User: Which surface does this 65-residue minibinder cover on its target, a DUF2795 domain-containing protein from Thermoproteota?

Target: MPARGISWAAEVLRRLKGVDFPVTKEQLKERLKGMYWRGIPIEELLDKIEKDTFETPAEVLHYLAEAARKVEEEKGLVTHRGISWAALVLKKLKGVDFPVTKEQLKERLKGVTWRGIPIEVILDHIEKDTFETPAELLHEIAVTAKKLEEMGYAREEVELPQA

Starting binder: NNMSPETRMIYAVLNARIMEYLNYDPGGSEAGERRADEMLRTIDILLDEFEKAVEEDERERRRRQ

Here is the predicted structure of the unmutated complex.
Amino acid sequence: MPARGISWAAEVLRRLKGVDFPVTKEQLKERLKGMYWRGIPIEELLDKIEKDTFETPAEVLHYLAEAARKVEEEKGLVTHRGISWAALVLKKLKGVDFPVTKEQLKERLKGVTWRGIPIEVILDHIEKDTFETPAELLHEIAVTAKKLEEMGYAREEVELPQA
Amino acid sequence: NNMSPETRMIYAVLNARIMEYLNYDPGGSEAGERRADEMLRTIDILLDEFEKAVEEDERERRRRQ
Repeated sequence: MPARGISWAAEVLRRLKGVDFPVTKEQLKERLKGMYWRGIPIEELLDKIEKDTFETPAEVLHYLAEAARKVEEEKGLVTHRGISWAALVLKKLKGVDFPVTKEQLKERLKGVTWRGIPIEVILDHIEKDTFETPAELLHEIAVTAKKLEEMGYAREEVELPQA
Repeated sequence: NNMSPETRMIYAVLNARIMEYLNYDPGGSEAGERRADEMLRTIDILLDEFEKAVEEDERERRRRQ
């Protein structure tokens, strides 16, 4: 059986359930002992965080994610297929106020693709017309794009015209 | 939809980081552009974690019958 994707962030939050905040970095090291992110011990990530006290679980997750980025870069684990589809979308959305409509997005995201599928094609398969937040938008694109790929939106060999 | 409390918190953190990026002005400097790129890489990590958390929620829902 293929290994299931397990959200490391969700496990962090589960371990912090019932914990009284604020907490120190040392308390986090003990509470999260034995956790690894991509083979990297959690204490290594915590050591990259310059602050010592955290007011909320959301703050812990934020700083752990930034620490994970730093360690990933330092260890040369970064993917080198260029800029991610999410990053390309977000670069195009600078200055855009949410909520946004699907029609505004089609114009703004012209030329952006998800694994070769134009974002406007993906947007046409999302039933909602308005997106309240950027996270909602990225989620709907990801879910819809994966469905289209599974349904036979296959990119053909090199000879196919670009869409 | 029917997100667990953990998934909702990851979503909130992800969205906060995206809004920070969208409002960030690099100021025309190389250092500013490097910071913007760092923000985007952190967002990629959070998005991946969020999508995995959603999948975990779906699997748990199916178990409940």

Expert: Its two helices cover a mostly helical surface, with the target's Leu13, Leu61, Leu90 and Leu138 lying among alanines and charged residues. All structures and outcomes here are computed rather than measured, so real binding may differ. Each mutant is built on and compared with the best design so far, called the reference.

User: What do V13I and I43P do to affinity?

Expert: They lower predicted affinity. Binder Ile13 keeps valine's contacts with target Ala58, Leu61 and His62, but binder Pro43 only grazes target Leu90, where isoleucine packs. Proline may also strain the second helix, though its effect isn't isolated.

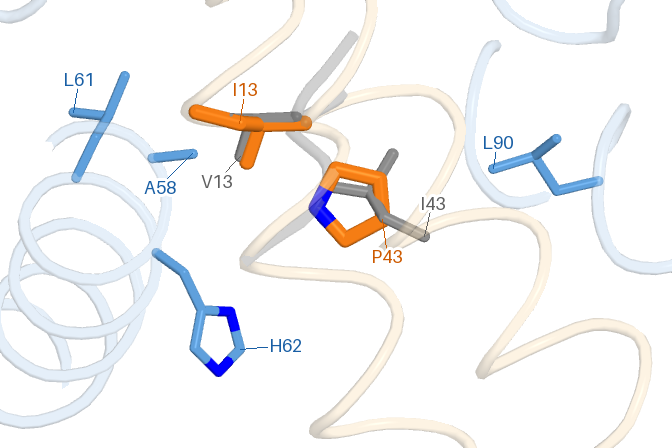
V13I and I43P near target Ala58, Leu61, His62 and Leu90, with old side chains gray, new ones orange and target residues blue. The close-ups each come from a single predicted structure, whose polar contacts are dashed; the description keeps to bonds found in a majority of the models.

User: Does the E6F, R35M mutant outperform the reference?

Expert: No, it is predicted to underperform badly. In the reference, binder Glu6 lies against target Ala10, Leu13 and Arg14, and binder Arg35 forms a salt bridge with target Glu66. Both charges disappear, but the mutant has no reliable placement to show what follows.

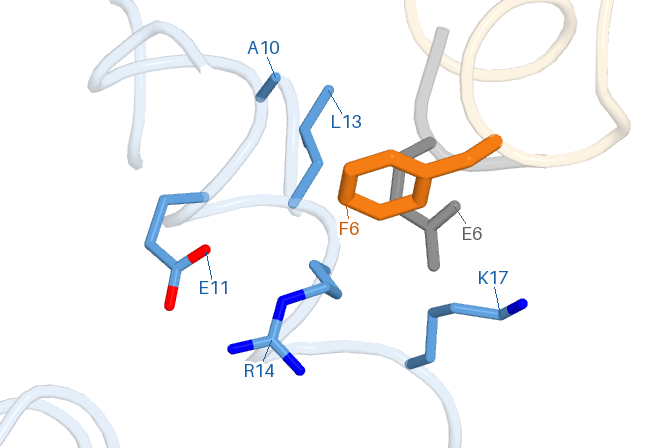
E6F beside target Ala10, Leu13 and Arg14.

User: Does Y11V with L40F retain, exceed or fall short of the reference's binding?

Expert: It falls far short in the prediction, with no dependable pose. Valine cannot reproduce binder Tyr11's hydrogen bond to target Thr133, and phenylalanine may crowd binder Leu40's place against target Ala87, Leu90 and Lys91.

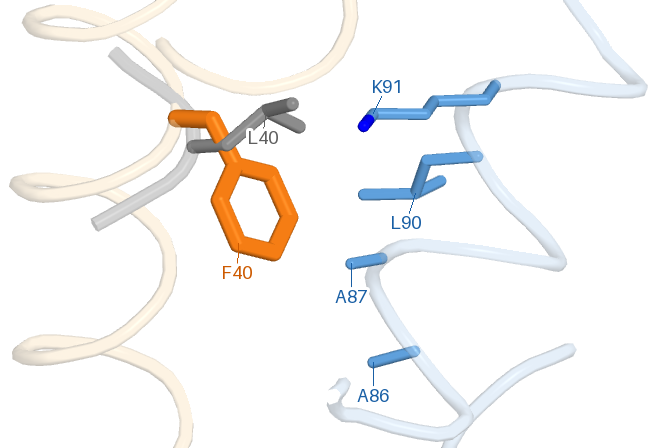
L40F beside target Ala87, Leu90 and Lys91.

User: How do A53H and E56D affect affinity?

Expert: Predicted affinity drops sharply, and the placement is uncertain. Binder Ala53 just brushes target Ser7 and Ala10, where histidine may not fit. Shortening binder Glu56 could also disrupt its salt bridge with target Arg14.

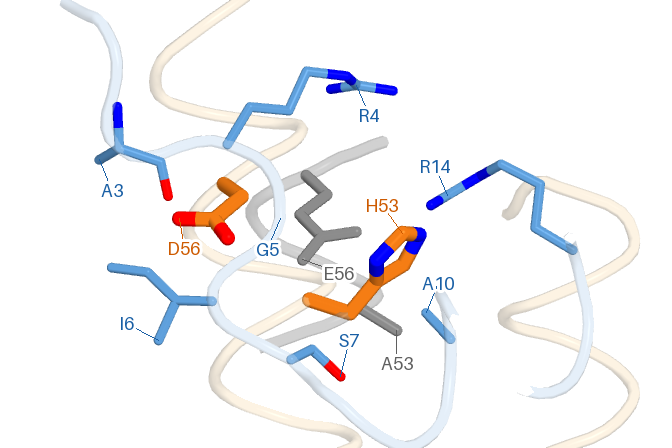
A53H and E56D near target Ser7, Ala10 and Arg14.

User: Does E6D with L22Q beat the reference?

Expert: No, it is expected to bind less well. Binder Asp6 gains a salt bridge with target Lys17 but leaves target Ala10 and Arg14. Binder Gln22 merely skims the surface, whereas leucine rests on target Leu93, Lys94 and Pro134. Lost packing plausibly outweighs the new charge pair.

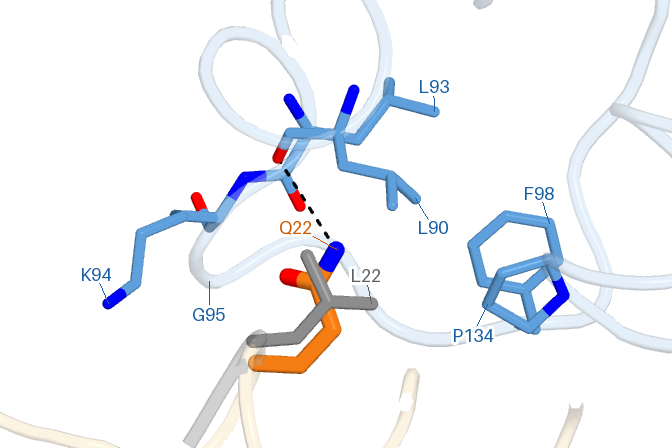
L22Q beside target Leu93, Lys94 and Pro134.

User: Where does R17K with L47F stand against the reference?

Expert: It exceeds it in predicted binding and becomes the reference. Binder Lys17 trades arginine's hydrogen bond to target His62 for a salt bridge with target Glu66. Binder Phe47 keeps leucine's contacts with target Trp85 and Leu138 and adds His139, suggesting that the ring fills this patch better.

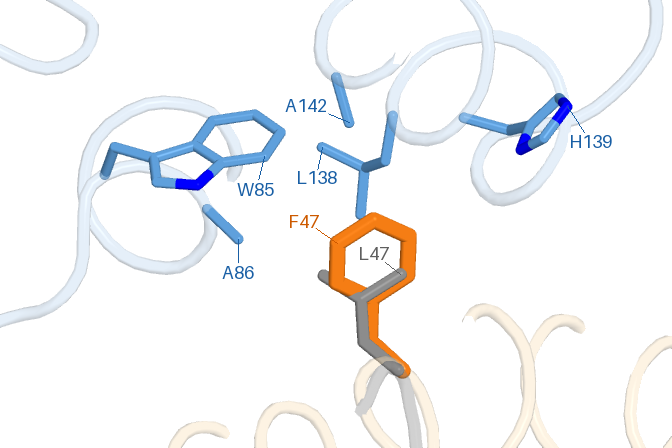
L47F beside target Trp85, Leu138 and His139.

User: What happens to affinity with L22Q and L46Y?

Expert: It falls steeply in the prediction, leaving no trustworthy pose. In the reference, binder Leu22 meets target Leu93 and Phe98, and binder Leu46 meets target Leu61 and Ala65. Glutamine may be too polar for the first patch, and tyrosine too large for the second.

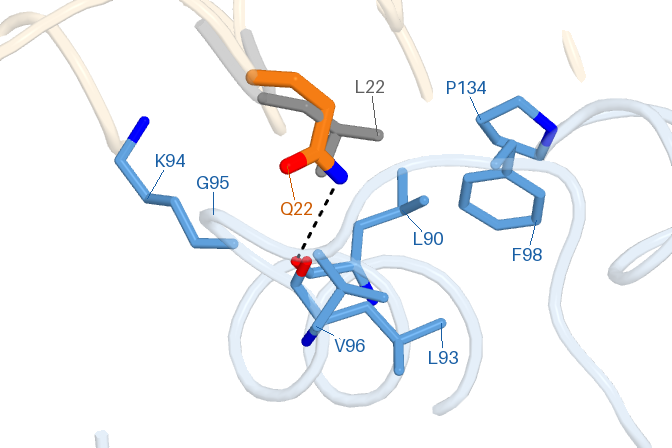
L22Q beside target Leu93, Gly95 and Phe98.

User: Does the Y24L, I43H mutant bind better than the reference?

Expert: Yes, it is predicted to, and both mutations carry forward. Binder Leu24 keeps the backbone hydrogen bond to target Lys94, and binder His43 touches target Leu90 as isoleucine does, so these contacts don't explain the gain. New hydrogen bonds elsewhere may help, joining binder Asn15 to target Thr133 and binder Lys17 to target His62.

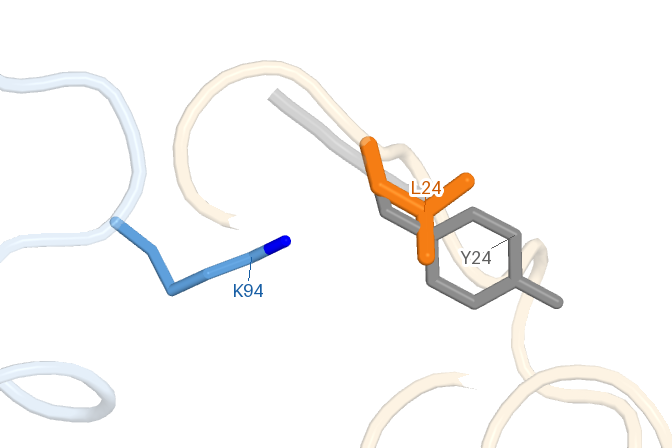
Y24L beside target Lys94.

User: Does P26W with L46Y match, exceed or trail the reference?

Expert: It trails far behind in computed binding. Binder loop position 26 hardly reaches target Lys94 with either residue. Binder Tyr46 adds hydrogen bonds to the backbone of target Leu61 and His62, yet binder Ile10 and Val13 lose contact with that leucine. The ring may be displacing its neighbours, which fits both L46Y mutants.

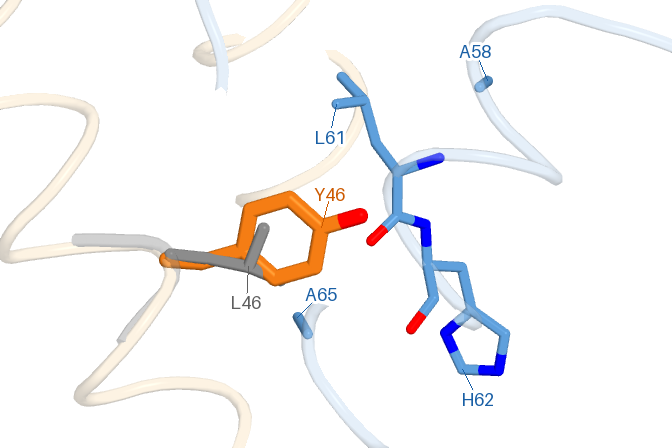
L46Y beside target Leu61, His62 and Ala65.

User: What do E38D and E49Q do to affinity?

Expert: They lower modelled affinity. Binder Gln49 preserves glutamate's hydrogen bonds to target Ser7, Trp8 and Ala9, though a neutral amide may suit those backbone groups less well. Binder Asp38 gains a salt bridge with target Arg69 but sits near the like-charged target Glu73. Elsewhere, binder Asp37 loses its bridge to target Lys91.

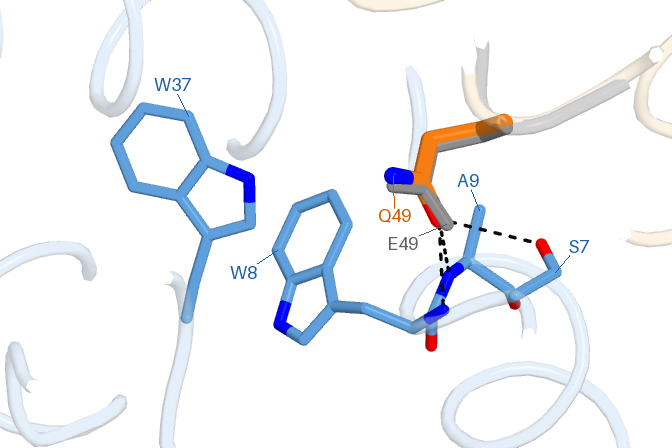
E49Q beside target Ser7, Trp8 and Ala9.

User: Does V13W with E56D outperform the reference?

Expert: No, predicted binding is far weaker and the pose is unresolved. Tryptophan may overfill binder Val13's space against target Ala58 and Leu61. Aspartate again shortens binder Glu56, which here contacts target Ile6 and pairs with target Arg14.

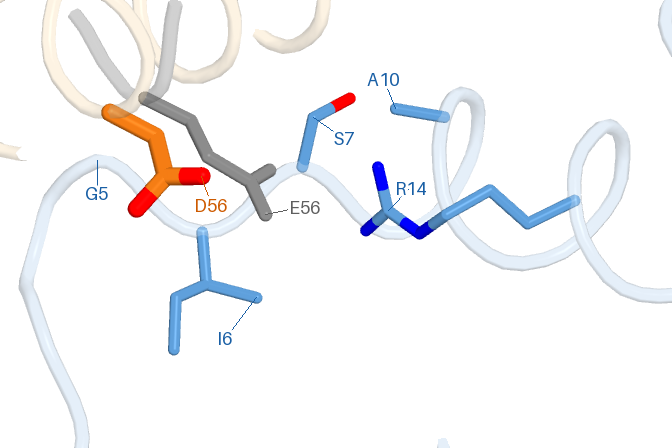
E56D beside target Ile6 and Arg14.

User: How does M19N with R41K compare with the reference?

Expert: Its expected binding falls far short. In the reference, binder Met19 rests on target Pro134, and binder Arg41 on target Arg69. Asparagine offers less nonpolar surface and lysine less reach, but without a credible pose the cause stays open.

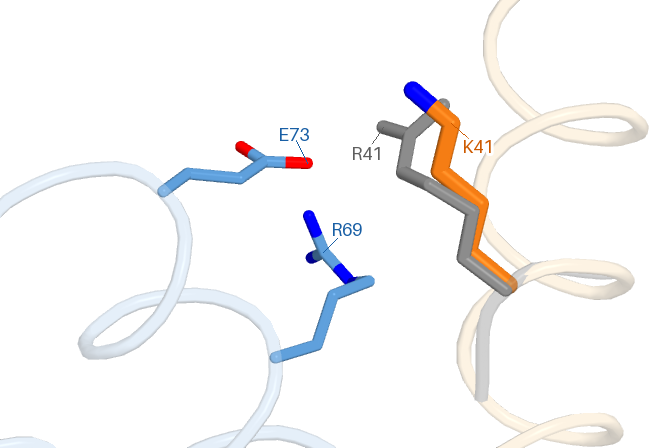
R41K beside target Arg69 and Glu73.

User: How does affinity respond to K17R and F47L?

Expert: It drops greatly in the prediction. Binder Arg17 touches target His62 without lysine's hydrogen bond. Binder Leu47 keeps target Leu138 but loses Trp85, His139 and Ala142. This reversal supports the earlier pair of mutations without separating their contributions.

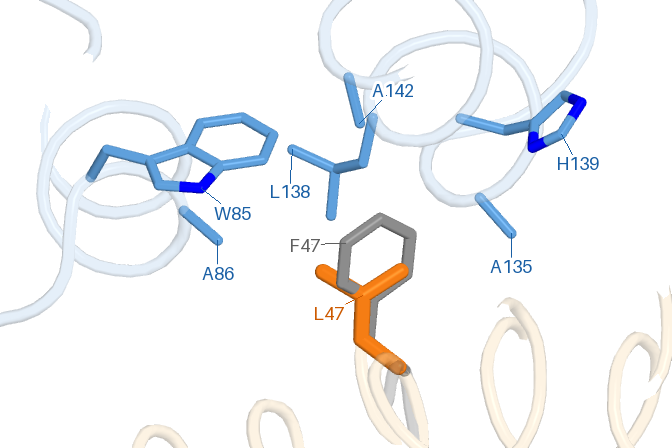
F47L beside target Trp85, Leu138, His139 and Ala142.

User: Does the Y21N, E55D mutant beat the reference?

Expert: Yes, predicted binding improves, making it the reference. Binder Asn21 gives up tyrosine's packing against target Leu90, Lys91 and Lys94, but adds a hydrogen bond to Lys94 alongside the backbone one. Binder Met19 also gains contact with target Phe98. These gains may explain the result, although E55D could contribute even with neither acid steadily touching the target.

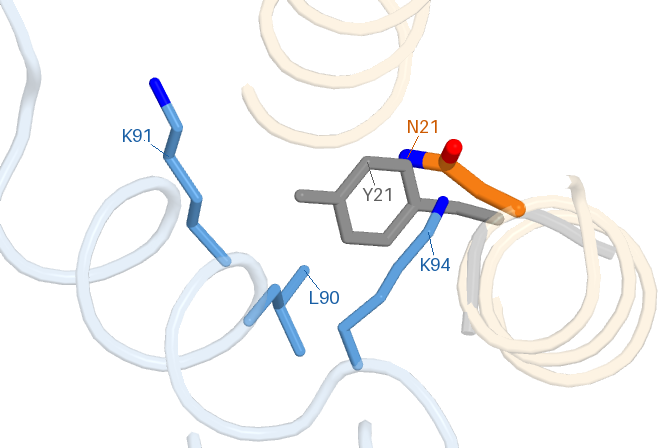
Y21N beside target Leu90, Lys91 and Lys94.

User: Does E6N with E56Q retain, exceed or fall short of that binding?

Expert: It is predicted to fall short. Binder Asn6 keeps target Leu13 but loses Ala10 and Arg14. Binder Gln56 only brushes target Ile6, giving up the hydrogen bond to target Ser7 and the salt bridge to target Arg14. That arginine seems to favor acidic neighbours.

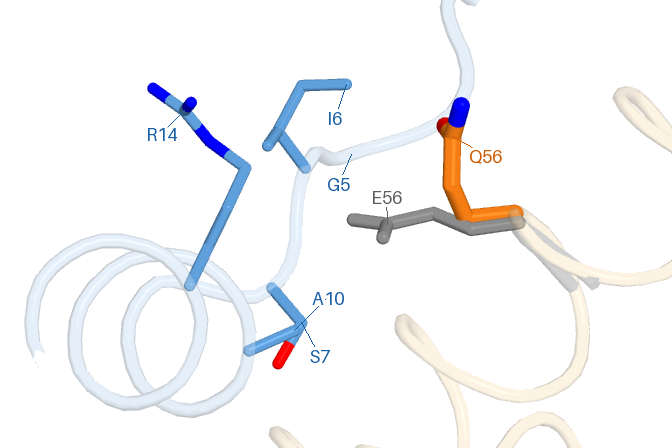
E56Q beside target Ile6, Ser7 and Arg14.

User: What do L40I and A53D do to affinity?

Expert: They greatly reduce computed affinity, and no convincing placement emerges. Isoleucine branches nearer the backbone than binder Leu40 and may fit target Ala87, Leu90 and Lys91 poorly. Aspartate, like histidine earlier, may need more room than binder Ala53 has beside target Ser7 and Ala10.

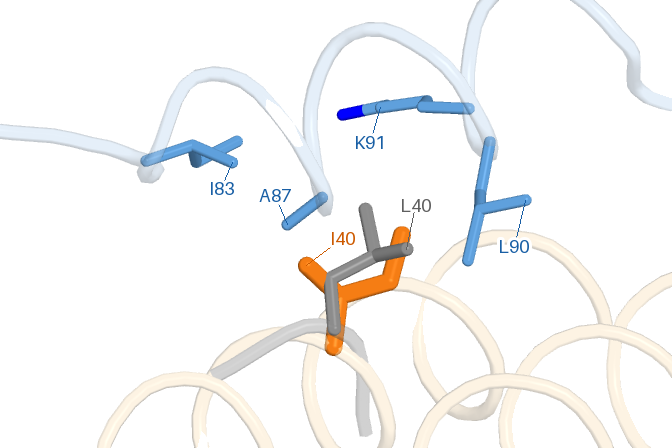
L40I beside target Ala87, Leu90 and Lys91.

User: Does I10L with E56I outperform the reference?

Expert: No, it is expected to underperform by a wide margin. Binder Ile10 contacts target Ala9, Ala10, Leu13 and Leu61, while leucine keeps only Ala9, suggesting that shape matters even at equal size. Binder Ile56 lies against target Gly5 and Ile6 but loses glutamate's bonds to target Ser7 and Arg14.

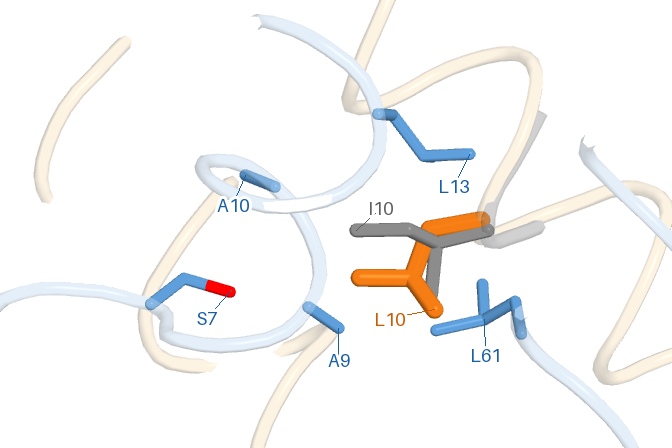
I10L beside target Ala9, Ala10, Leu13 and Leu61.

User: Which design is best overall?

Expert: The one carrying R17K, L47F, Y24L, I43H, Y21N and E55D. It is predicted to bind far better than the starting binder, with a confidently modelled interface.

Final binder: NNMSPETRMIYAVLNAKIMENLNLDPGGSEAGERRADEMLRTHDILFDEFEKAVDEDERERRRRQ

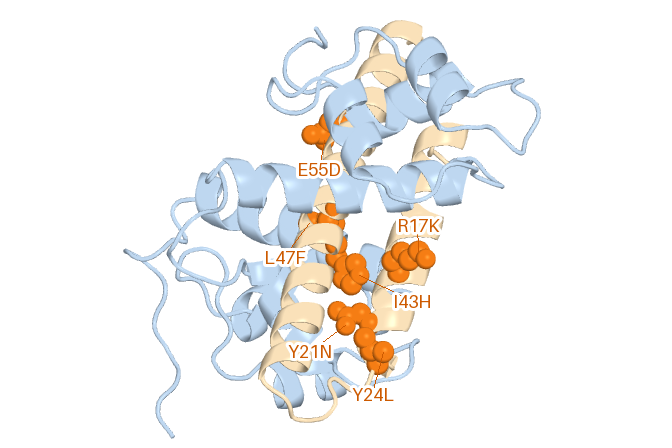
The final complex, with the target pale blue, the binder pale orange and mutated side chains as orange spheres.

User: What does this target want from a binder?

Expert: The mutations come in pairs, so preferences at single positions are inferences. The predictions favor closely fitted nonpolar side chains: binder Ile10, Val13 and Leu46 around target Leu61, binder Leu40 against target Leu90, binder Met19 and Leu22 by target Phe98, and an aromatic binder Phe47 against target Trp85, Leu138 and His139.

Among polar residues, they favor glutamates at binder positions 6 and 56 near target Arg14, and at 49 near target Ser7. They also favor binder Lys17 by target His62, and hydrogen bonds from binder Tyr11 to target Thr133 and from binder Asn21 to target Lys94.

They disfavor large rings at binder positions 13 and 46, altered branching at 10 and 40, glutamine at 22, proline at 43, larger residues at 53, and shortening or neutralizing Glu56.